A leucine on one of the target's helices lies at the heart of this site, with glutamates nearby and, further off, a strand and a positively charged N-terminal stretch. The target is a Mop domain-containing protein, possibly just one domain of it, and the binder is a nanobody, numbered sequentially along its chain. All structures and binding effects here are computed and would need experiments to confirm them.

Target sequence: MRLSTRNRLPGTITEVEKGDVTAKVTLQVGDNHIVALITRESAEELGLEAGQRATALVKATDVMILTDEGAG

Starting nanobody: QVQLQESGGGSVQAGGSLKLSCAASGRTSNIGLIGWFRQAPGQDREFVATIIWDGDTDYADSVKGRFTISRDNAKNTGYLQMNSLKPEDTAVYYCAAQLRIPGTGIFVGEYWGQGTQVTVSS

Computed backbone of the complex, before any changes:
Amino acid sequence: MRLSTRNRLPGTITEVEKGDVTAKVTLQVGDNHIVALITRESAEELGLEAGQRATALVKATDVMILTDEGAG
Amino acid sequence: QVQLQESGGGSVQAGGSLKLSCAASGRTSNIGLIGWFRQAPGQDREFVATIIWDGDTDYADSVKGRFTISRDNAKNTGYLQMNSLKPEDTAVYYCAAQLRIPGTGIFVGEYWGQGTQVTVSS
């Protein structure tokens, strides 16, 4: 068992949509996805492409939990 | 794209100290995570410590209070200060790194060094 105060969400980049100044990166994690907005320059410097493996790290203190009651 | 070279391993007596270094080269501008792992003969590789770009650290319970991870971003180098060493700390220690997509908590890539031997005798 790995003990950590950080949540690691391994997934695959499925889309890198580059605009003039920004890039939208979509990471598929199981049946869910995570979207990040970054600079165009960062996407180019890192060579981000669909198909690359990536891991999102979320600190335990940053997790927001919403219950089904009240969810739309 | 990133090469990692560990150094600082060796033999010490129980209670002694060693400091490991992990020098990164290649595409180093966005090293978001540096970590240390170890593997004793016949054992699975085990997490020891990590440090991320903002200085936040995490440690295995077995090393808390004895080991300190740090990094020098200007030198693209991570360090593991190991104090109060015990024979059970004997292992090959591996440095690992991941690149960070700036402005996010997303890491890409997985890079490993070749390992450095640490031997602690009683």

At the outset, the binder's CDR3 loop covers target Ile38, Leu46 and Leu48 and pairs its backbone with target Thr55 and Leu57. CDR1 meets the helix, while CDR2 reaches target Ser4 and Lys59. Substitutions always refer to the binder, and each round builds on the best design so far.

The first round makes I52T+T57S in CDR2, where both original residues graze target Arg6 and Ile52 also brushes Lys59. The predicted interface is likely worse than the starting one. The variant cannot be placed reliably, and such faint original contacts do not explain the loss.

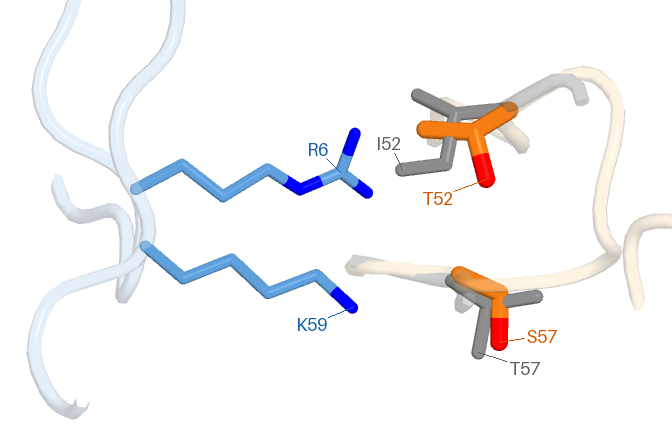
I52T+T57S laid onto the earlier design's pose near target Arg6 and Lys59, with old side chains gray, new ones orange and target residues blue. Each close-up shows one of several predicted models, with close polar atoms joined by dashes; only those that persist from model to model count as bonds in the text.

Next comes R27G+D54W. Binder Arg27 hydrogen-bonds to the backbone of target Glu45, and binder Asp54 forms a salt bridge with target Lys59. Carrying this pair, the binder is expected to attach less firmly. No dependable pose emerges; neither replacement can reproduce the old polar interaction, so either could be responsible.

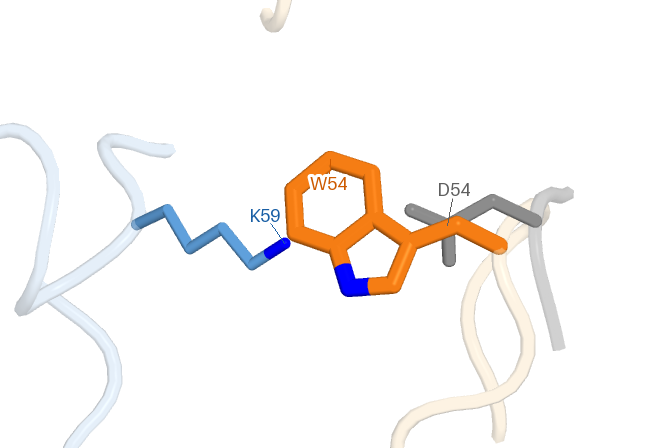
D54W beside target Lys59.

F107I alters a CDR3 residue that pairs its backbone with target Thr55 and rests against Leu57. Predicted affinity turns out higher, and the substitution is kept. Isoleucine preserves the backbone bond and packs against both target residues, while binder Trp53 gains contact with target Leu57. Beta-branched side chains favor extended backbones, which may suit this strand pairing.

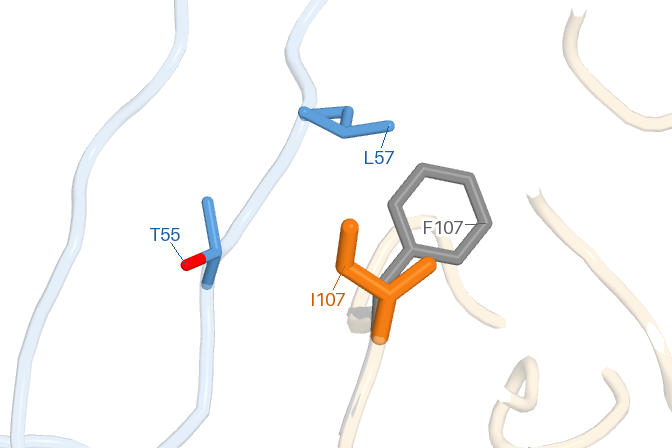
F107I with target Thr55 and Leu57.

In CDR1, N30Y replaces an asparagine that only skims target Leu46. Set against the best design so far, the variant shows superior modelled binding and takes its place. Tyrosine lies across target Ser42, Glu45 and Leu46 and hydrogen-bonds to Glu45. A broad ring with a polar tip plausibly suits this partly greasy, partly charged helix face.

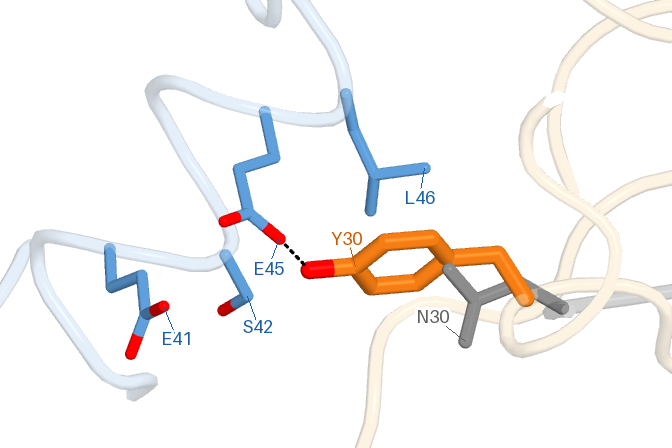
N30Y with target Glu41, Ser42, Glu45 and Leu46.

The following round tries D56L+D58Y+L99V. Binder Asp56 bridges to target Arg6; binder Asp58 bridges to target Arg2 and contacts Leu3 and the Ser4 backbone; binder Leu99 leans on target Leu46. By prediction, this variant probably binds far worse. Its position becomes uncertain. Removing two acids opposite arginines is a plausible cause, though the valine may contribute.

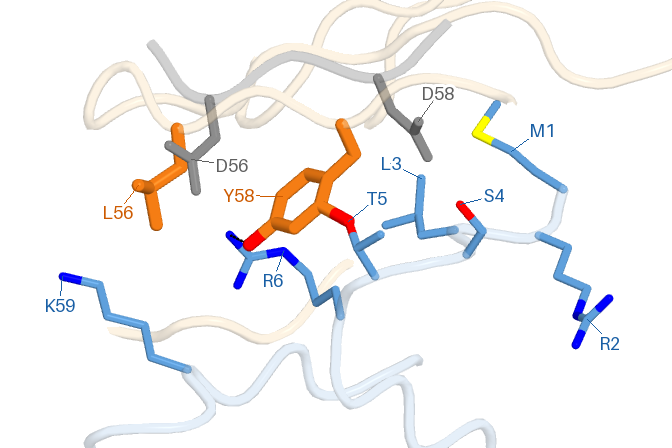
D56L+D58Y near target Arg2, Leu3, Ser4 and Arg6.

Y30P exchanges the tyrosine lying across target Ser42, Glu45 and Leu46. The computed interface is likely worse than that of the best design so far. Proline makes no lasting contact, and binder Gln1 and Arg27 lose their hydrogen bonds to the helix backbone. It lacks tyrosine's reach and may also distort the loop.

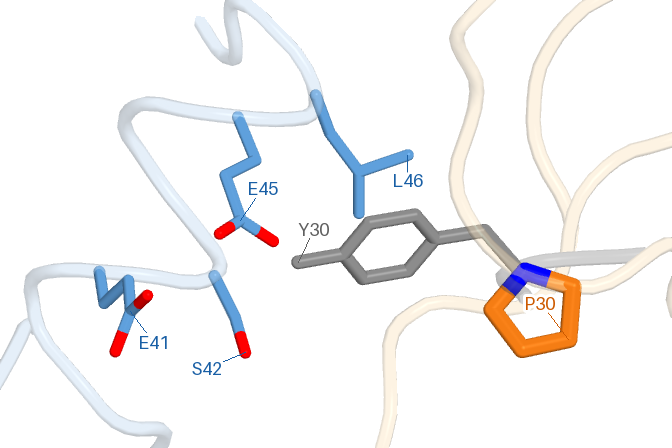
Y30P beside target Ser42, Glu45 and Leu46.

Y30S+I101L+I107F changes that same tyrosine, the isoleucine nestled among target Ile38, Leu46 and Leu48, and the isoleucine against target Thr55 and Leu57. With these substitutions, the binder is predicted to hold far less firmly. No trustworthy complex results. The combination removes both earlier gains, so the effect of I101L cannot be separated out.

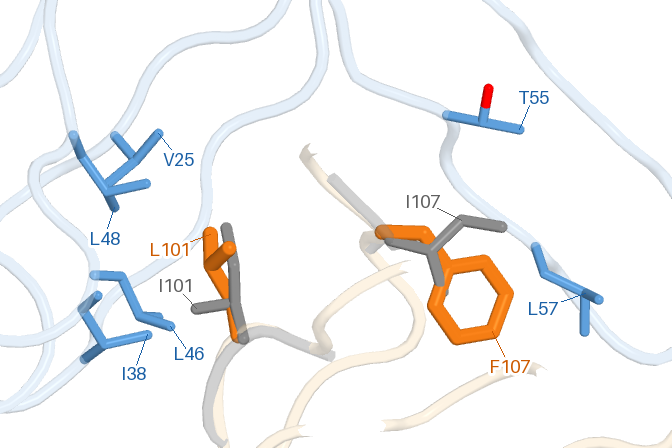
I101L+I107F with target Ile38, Leu46, Leu48, Thr55 and Leu57.

In T50A+G105D, binder Thr50 has only a glancing contact with target Arg2, and binder Gly105 pairs its backbone with target Leu57. Computed affinity rises, and both substitutions carry forward. Ala50 touches target Met1, while Asp105 keeps the backbone bond and bridges to target Arg6. That bridge may help, despite nearby target Asp62 and the loss of bridges from binder Asp56 and Asp58, but neither substitution is tested alone.

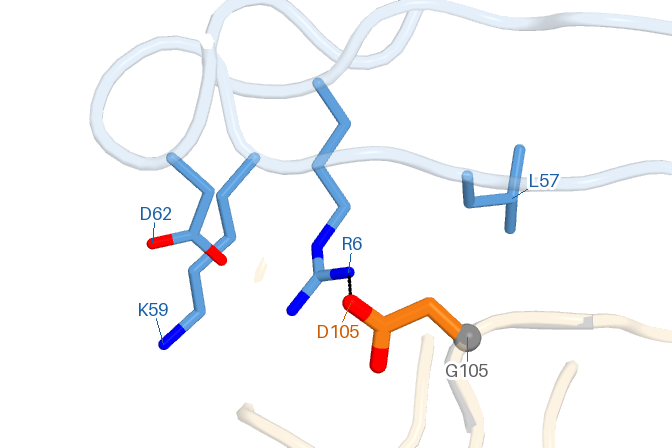
G105D with target Arg6, Leu57, Lys59 and Asp62.

S29K changes a CDR1 serine with no persistent target contact. Its modelled binding is about the same as that of the best design so far, so serine stays. Lysine does form a salt bridge with target Glu45, but an exposed charge pair may barely repay the cost of shedding water and restraining a flexible side chain.

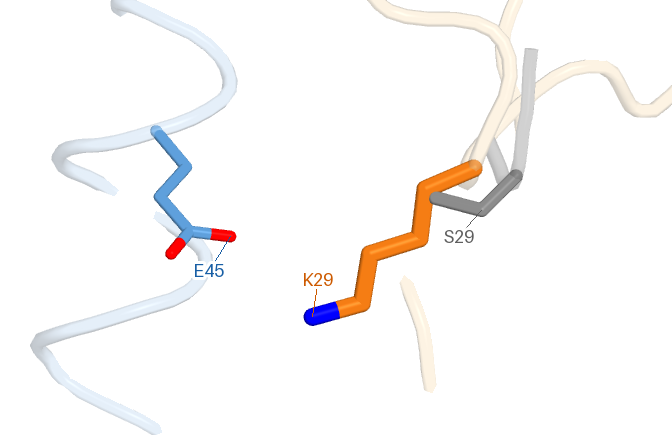
S29K beside target Glu45.

R27L+S29K+I52D combines that substitution with changes to binder Arg27, which lies against target Glu45 and bonds to its backbone, and binder Ile52, which contacts target Leu3 and Arg6. The prediction is that this probably binds better, and all three are adopted. The pose shifts: Lys29 bridges to target Glu41 and Glu45, Asp52 bridges to target Arg6, and binder Leu27 only grazes the helix. Better charge matching at both ends is a reasonable explanation, though no single substitution can claim the gain.

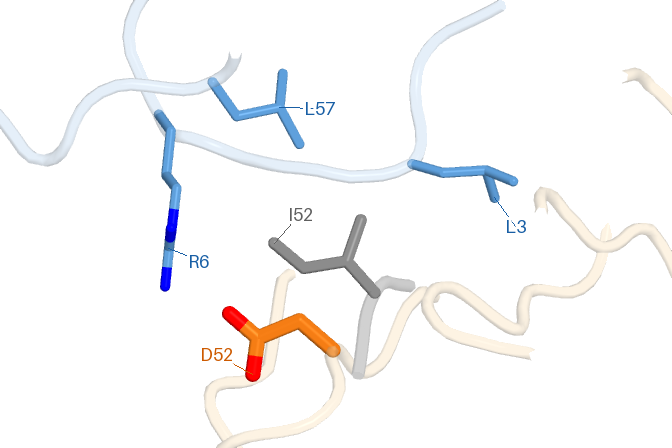
I52D with target Leu3, Arg6 and Leu57.

L99H replaces the CDR3 leucine resting on target Leu46. The predicted interface is likely about equal to that of the best design so far, which is retained. Histidine meets the same target residue, suggesting that this position can accept a more polar side chain that still covers it.

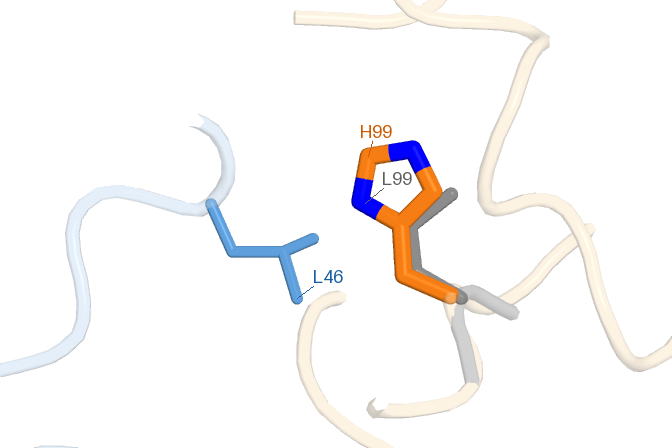
L99H against target Leu46.

K29R swaps the lysine bridging target Glu41 and Glu45. The binder is expected to attach about as firmly, and lysine remains. Arginine makes both bridges too, so either long, positive side chain appears to serve.

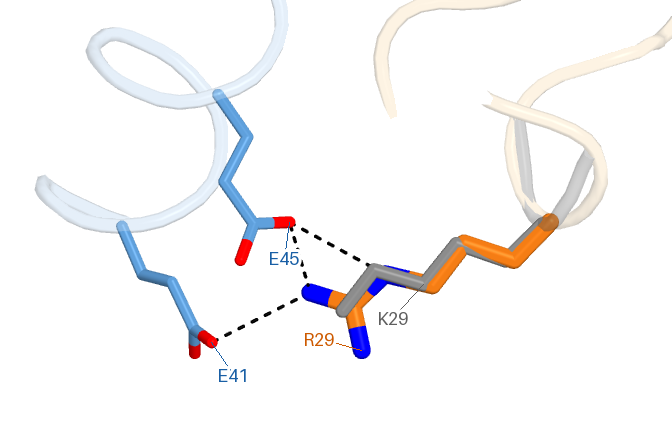
K29R with target Glu41 and Glu45.

Then comes G35Y+Q98Y+D105I. Binder Gly35 brushes target Leu3, binder Gln98 contacts target Met1 and Leu3, and binder Asp105 holds target Arg6 and the Leu57 backbone. Predicted affinity turns out far lower. Ile105 keeps the backbone bond and packs along target Ala56, Leu57 and Val58, but the salt bridge is gone. Tyr35 meets target Arg2, Tyr98 finds no stable partner, and binder Leu33 and Phe37 lose target Leu3. Both the missing charge and crowding of the target's N-terminus could matter.

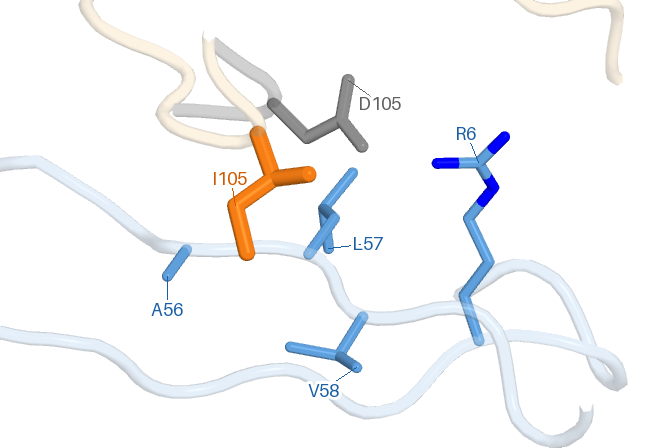
D105I with target Arg6, Ala56, Leu57 and Val58.

I101F enlarges the side chain seated among target Ile38, Leu46 and Leu48. Compared with the best design so far, its computed binding is inferior. Phenylalanine keeps only the contact with target Leu48, suggesting that a rigid, flat ring fits this hydrophobic pocket less well than isoleucine.

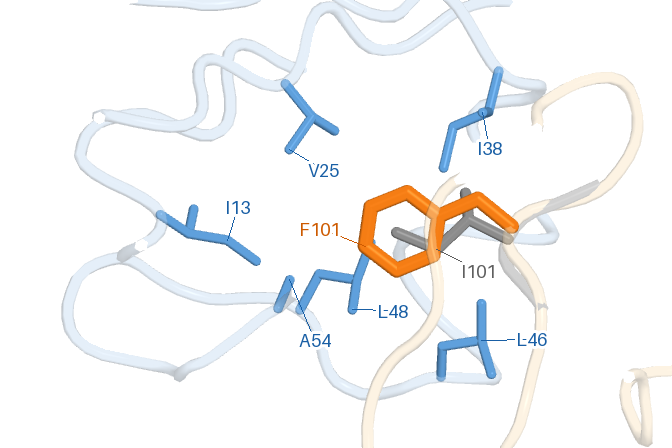
I101F among target Ile38, Leu46 and Leu48.

R100N+I106P alters two CDR3 residues: Arg100, which skims target Leu46, and Ile106, which sits against target Ala56. In the model, this probably binds far worse. The binder has no well-defined placement. Proline could disrupt the strand pairing made by its neighbors on either side, although R100N may share the blame.

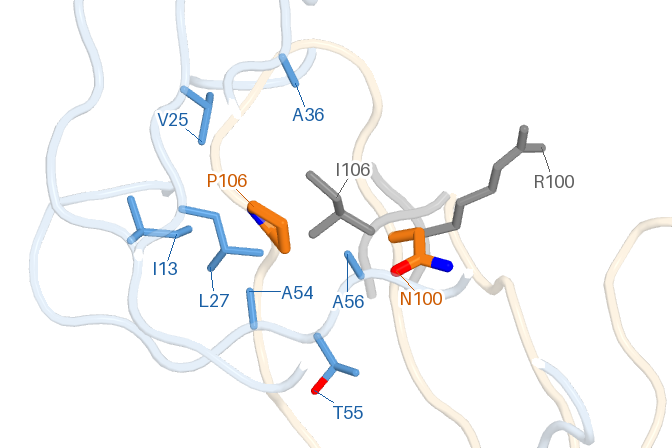
R100N+I106P laid onto the earlier design's pose, near target Thr55 and Ala56.

L99I substitutes an isomer for the leucine touching target Leu46. The modelled interface is likely worse than that of the best design so far. Isoleucine still reaches Leu46, but binder Ile101 loses that contact, binder Tyr30 loses target Ser42, and binder Lys29 loses target Glu41. Since histidine is tolerated, branching next to the backbone may be the problem, which would also fit the earlier combination containing valine.

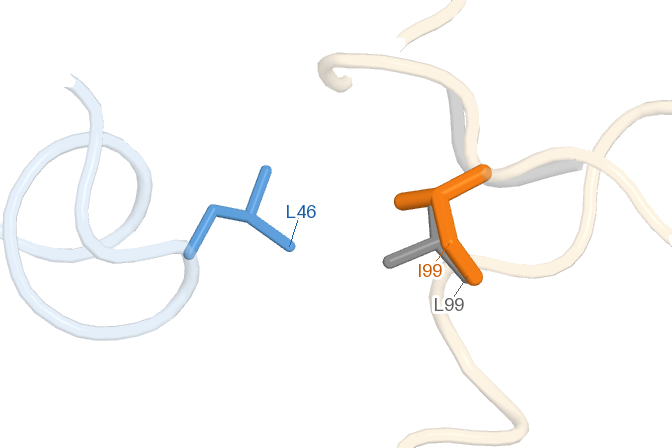
L99I against target Leu46.

K29S+Y30G changes the lysine bridging target Glu41 and Glu45 and the tyrosine covering target Ser42, Glu45 and Leu46. This binder is predicted to attach less firmly. Ser29 touches target Leu46 and binder Thr28 picks up target Glu45, but Gly30 makes no sustained contact. These small residues apparently cannot replace the ring and the charge together.

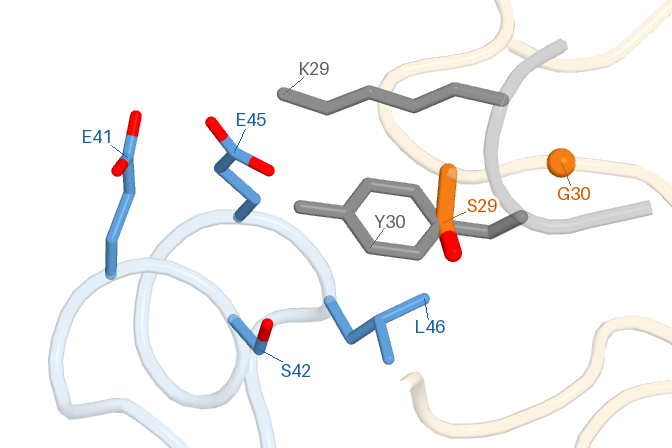
K29S+Y30G beside target Glu41, Ser42, Glu45 and Leu46.

In W53R+D56R+I101L, binder Trp53 rests on target Arg6 and Leu57, binder Asp56 lies at the edge of target Lys59, and binder Ile101 occupies the hydrophobic pocket. Expected affinity is far lower. No reliable arrangement is found. The new arginines would face a positive surface, making repulsion plausible, while I101L again cannot be judged separately.

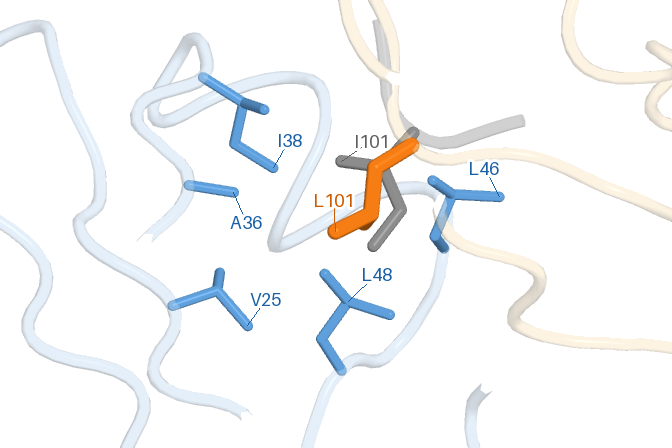
I101L among target Ile38, Leu46 and Leu48.

The best design overall carries R27L+S29K+N30Y+T50A+I52D+G105D+F107I. It is predicted to bind far better than the starting nanobody, with a confidently modelled interface.

Final sequence: QVQLQESGGGSVQAGGSLKLSCAASGLTKYIGLIGWFRQAPGQDREFVAAIDWDGDTDYADSVKGRFTISRDNAKNTGYLQMNSLKPEDTAVYYCAAQLRIPGTDIIVGEYWGQGTQVTVSS

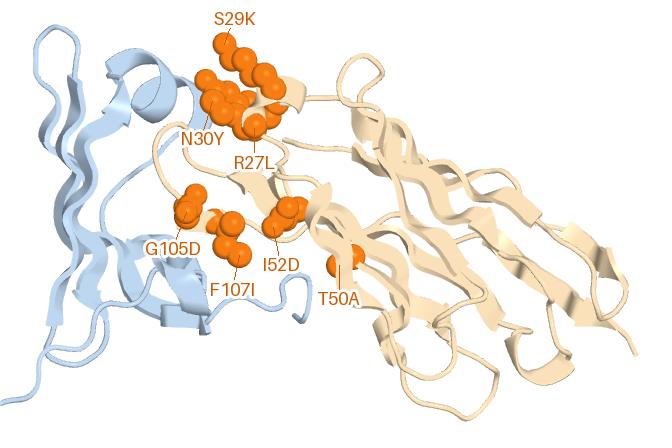
The final complex, with the target pale blue, the binder pale orange and side chains that differ from the start shown as orange spheres.

The predictions favor a hydrophobic CDR3 core with matched charges on either side. Binder position 101 prefers isoleucine to phenylalanine among target Ile38, Leu46 and Leu48, and position 99 accepts leucine or histidine against target Leu46. Binder positions 105 and 107 pair their backbones with target Leu57 and Thr55, with isoleucine favored at 107 and a hydrophobic residue between them covering target Ala56.

On the target's helix, the models favor tyrosine at binder position 30, with lysine or arginine at 29 facing target Glu41 and Glu45, although lysine alone brings no clear gain. Opposite target Arg2, Arg6 and Lys59, the favored design places aspartates at binder positions 52, 54, 58 and 105, while binder Trp53 covers target Arg6 and Leu57.

Single substitutions argue against proline at binder position 30, isoleucine at 99 and phenylalanine at 101. Less certainly, because they appear only in combinations, the predictions also discourage proline in the paired strand, bulky rings at binder positions 35 and 98, and removing acids or adding positive charge opposite the target's basic patch.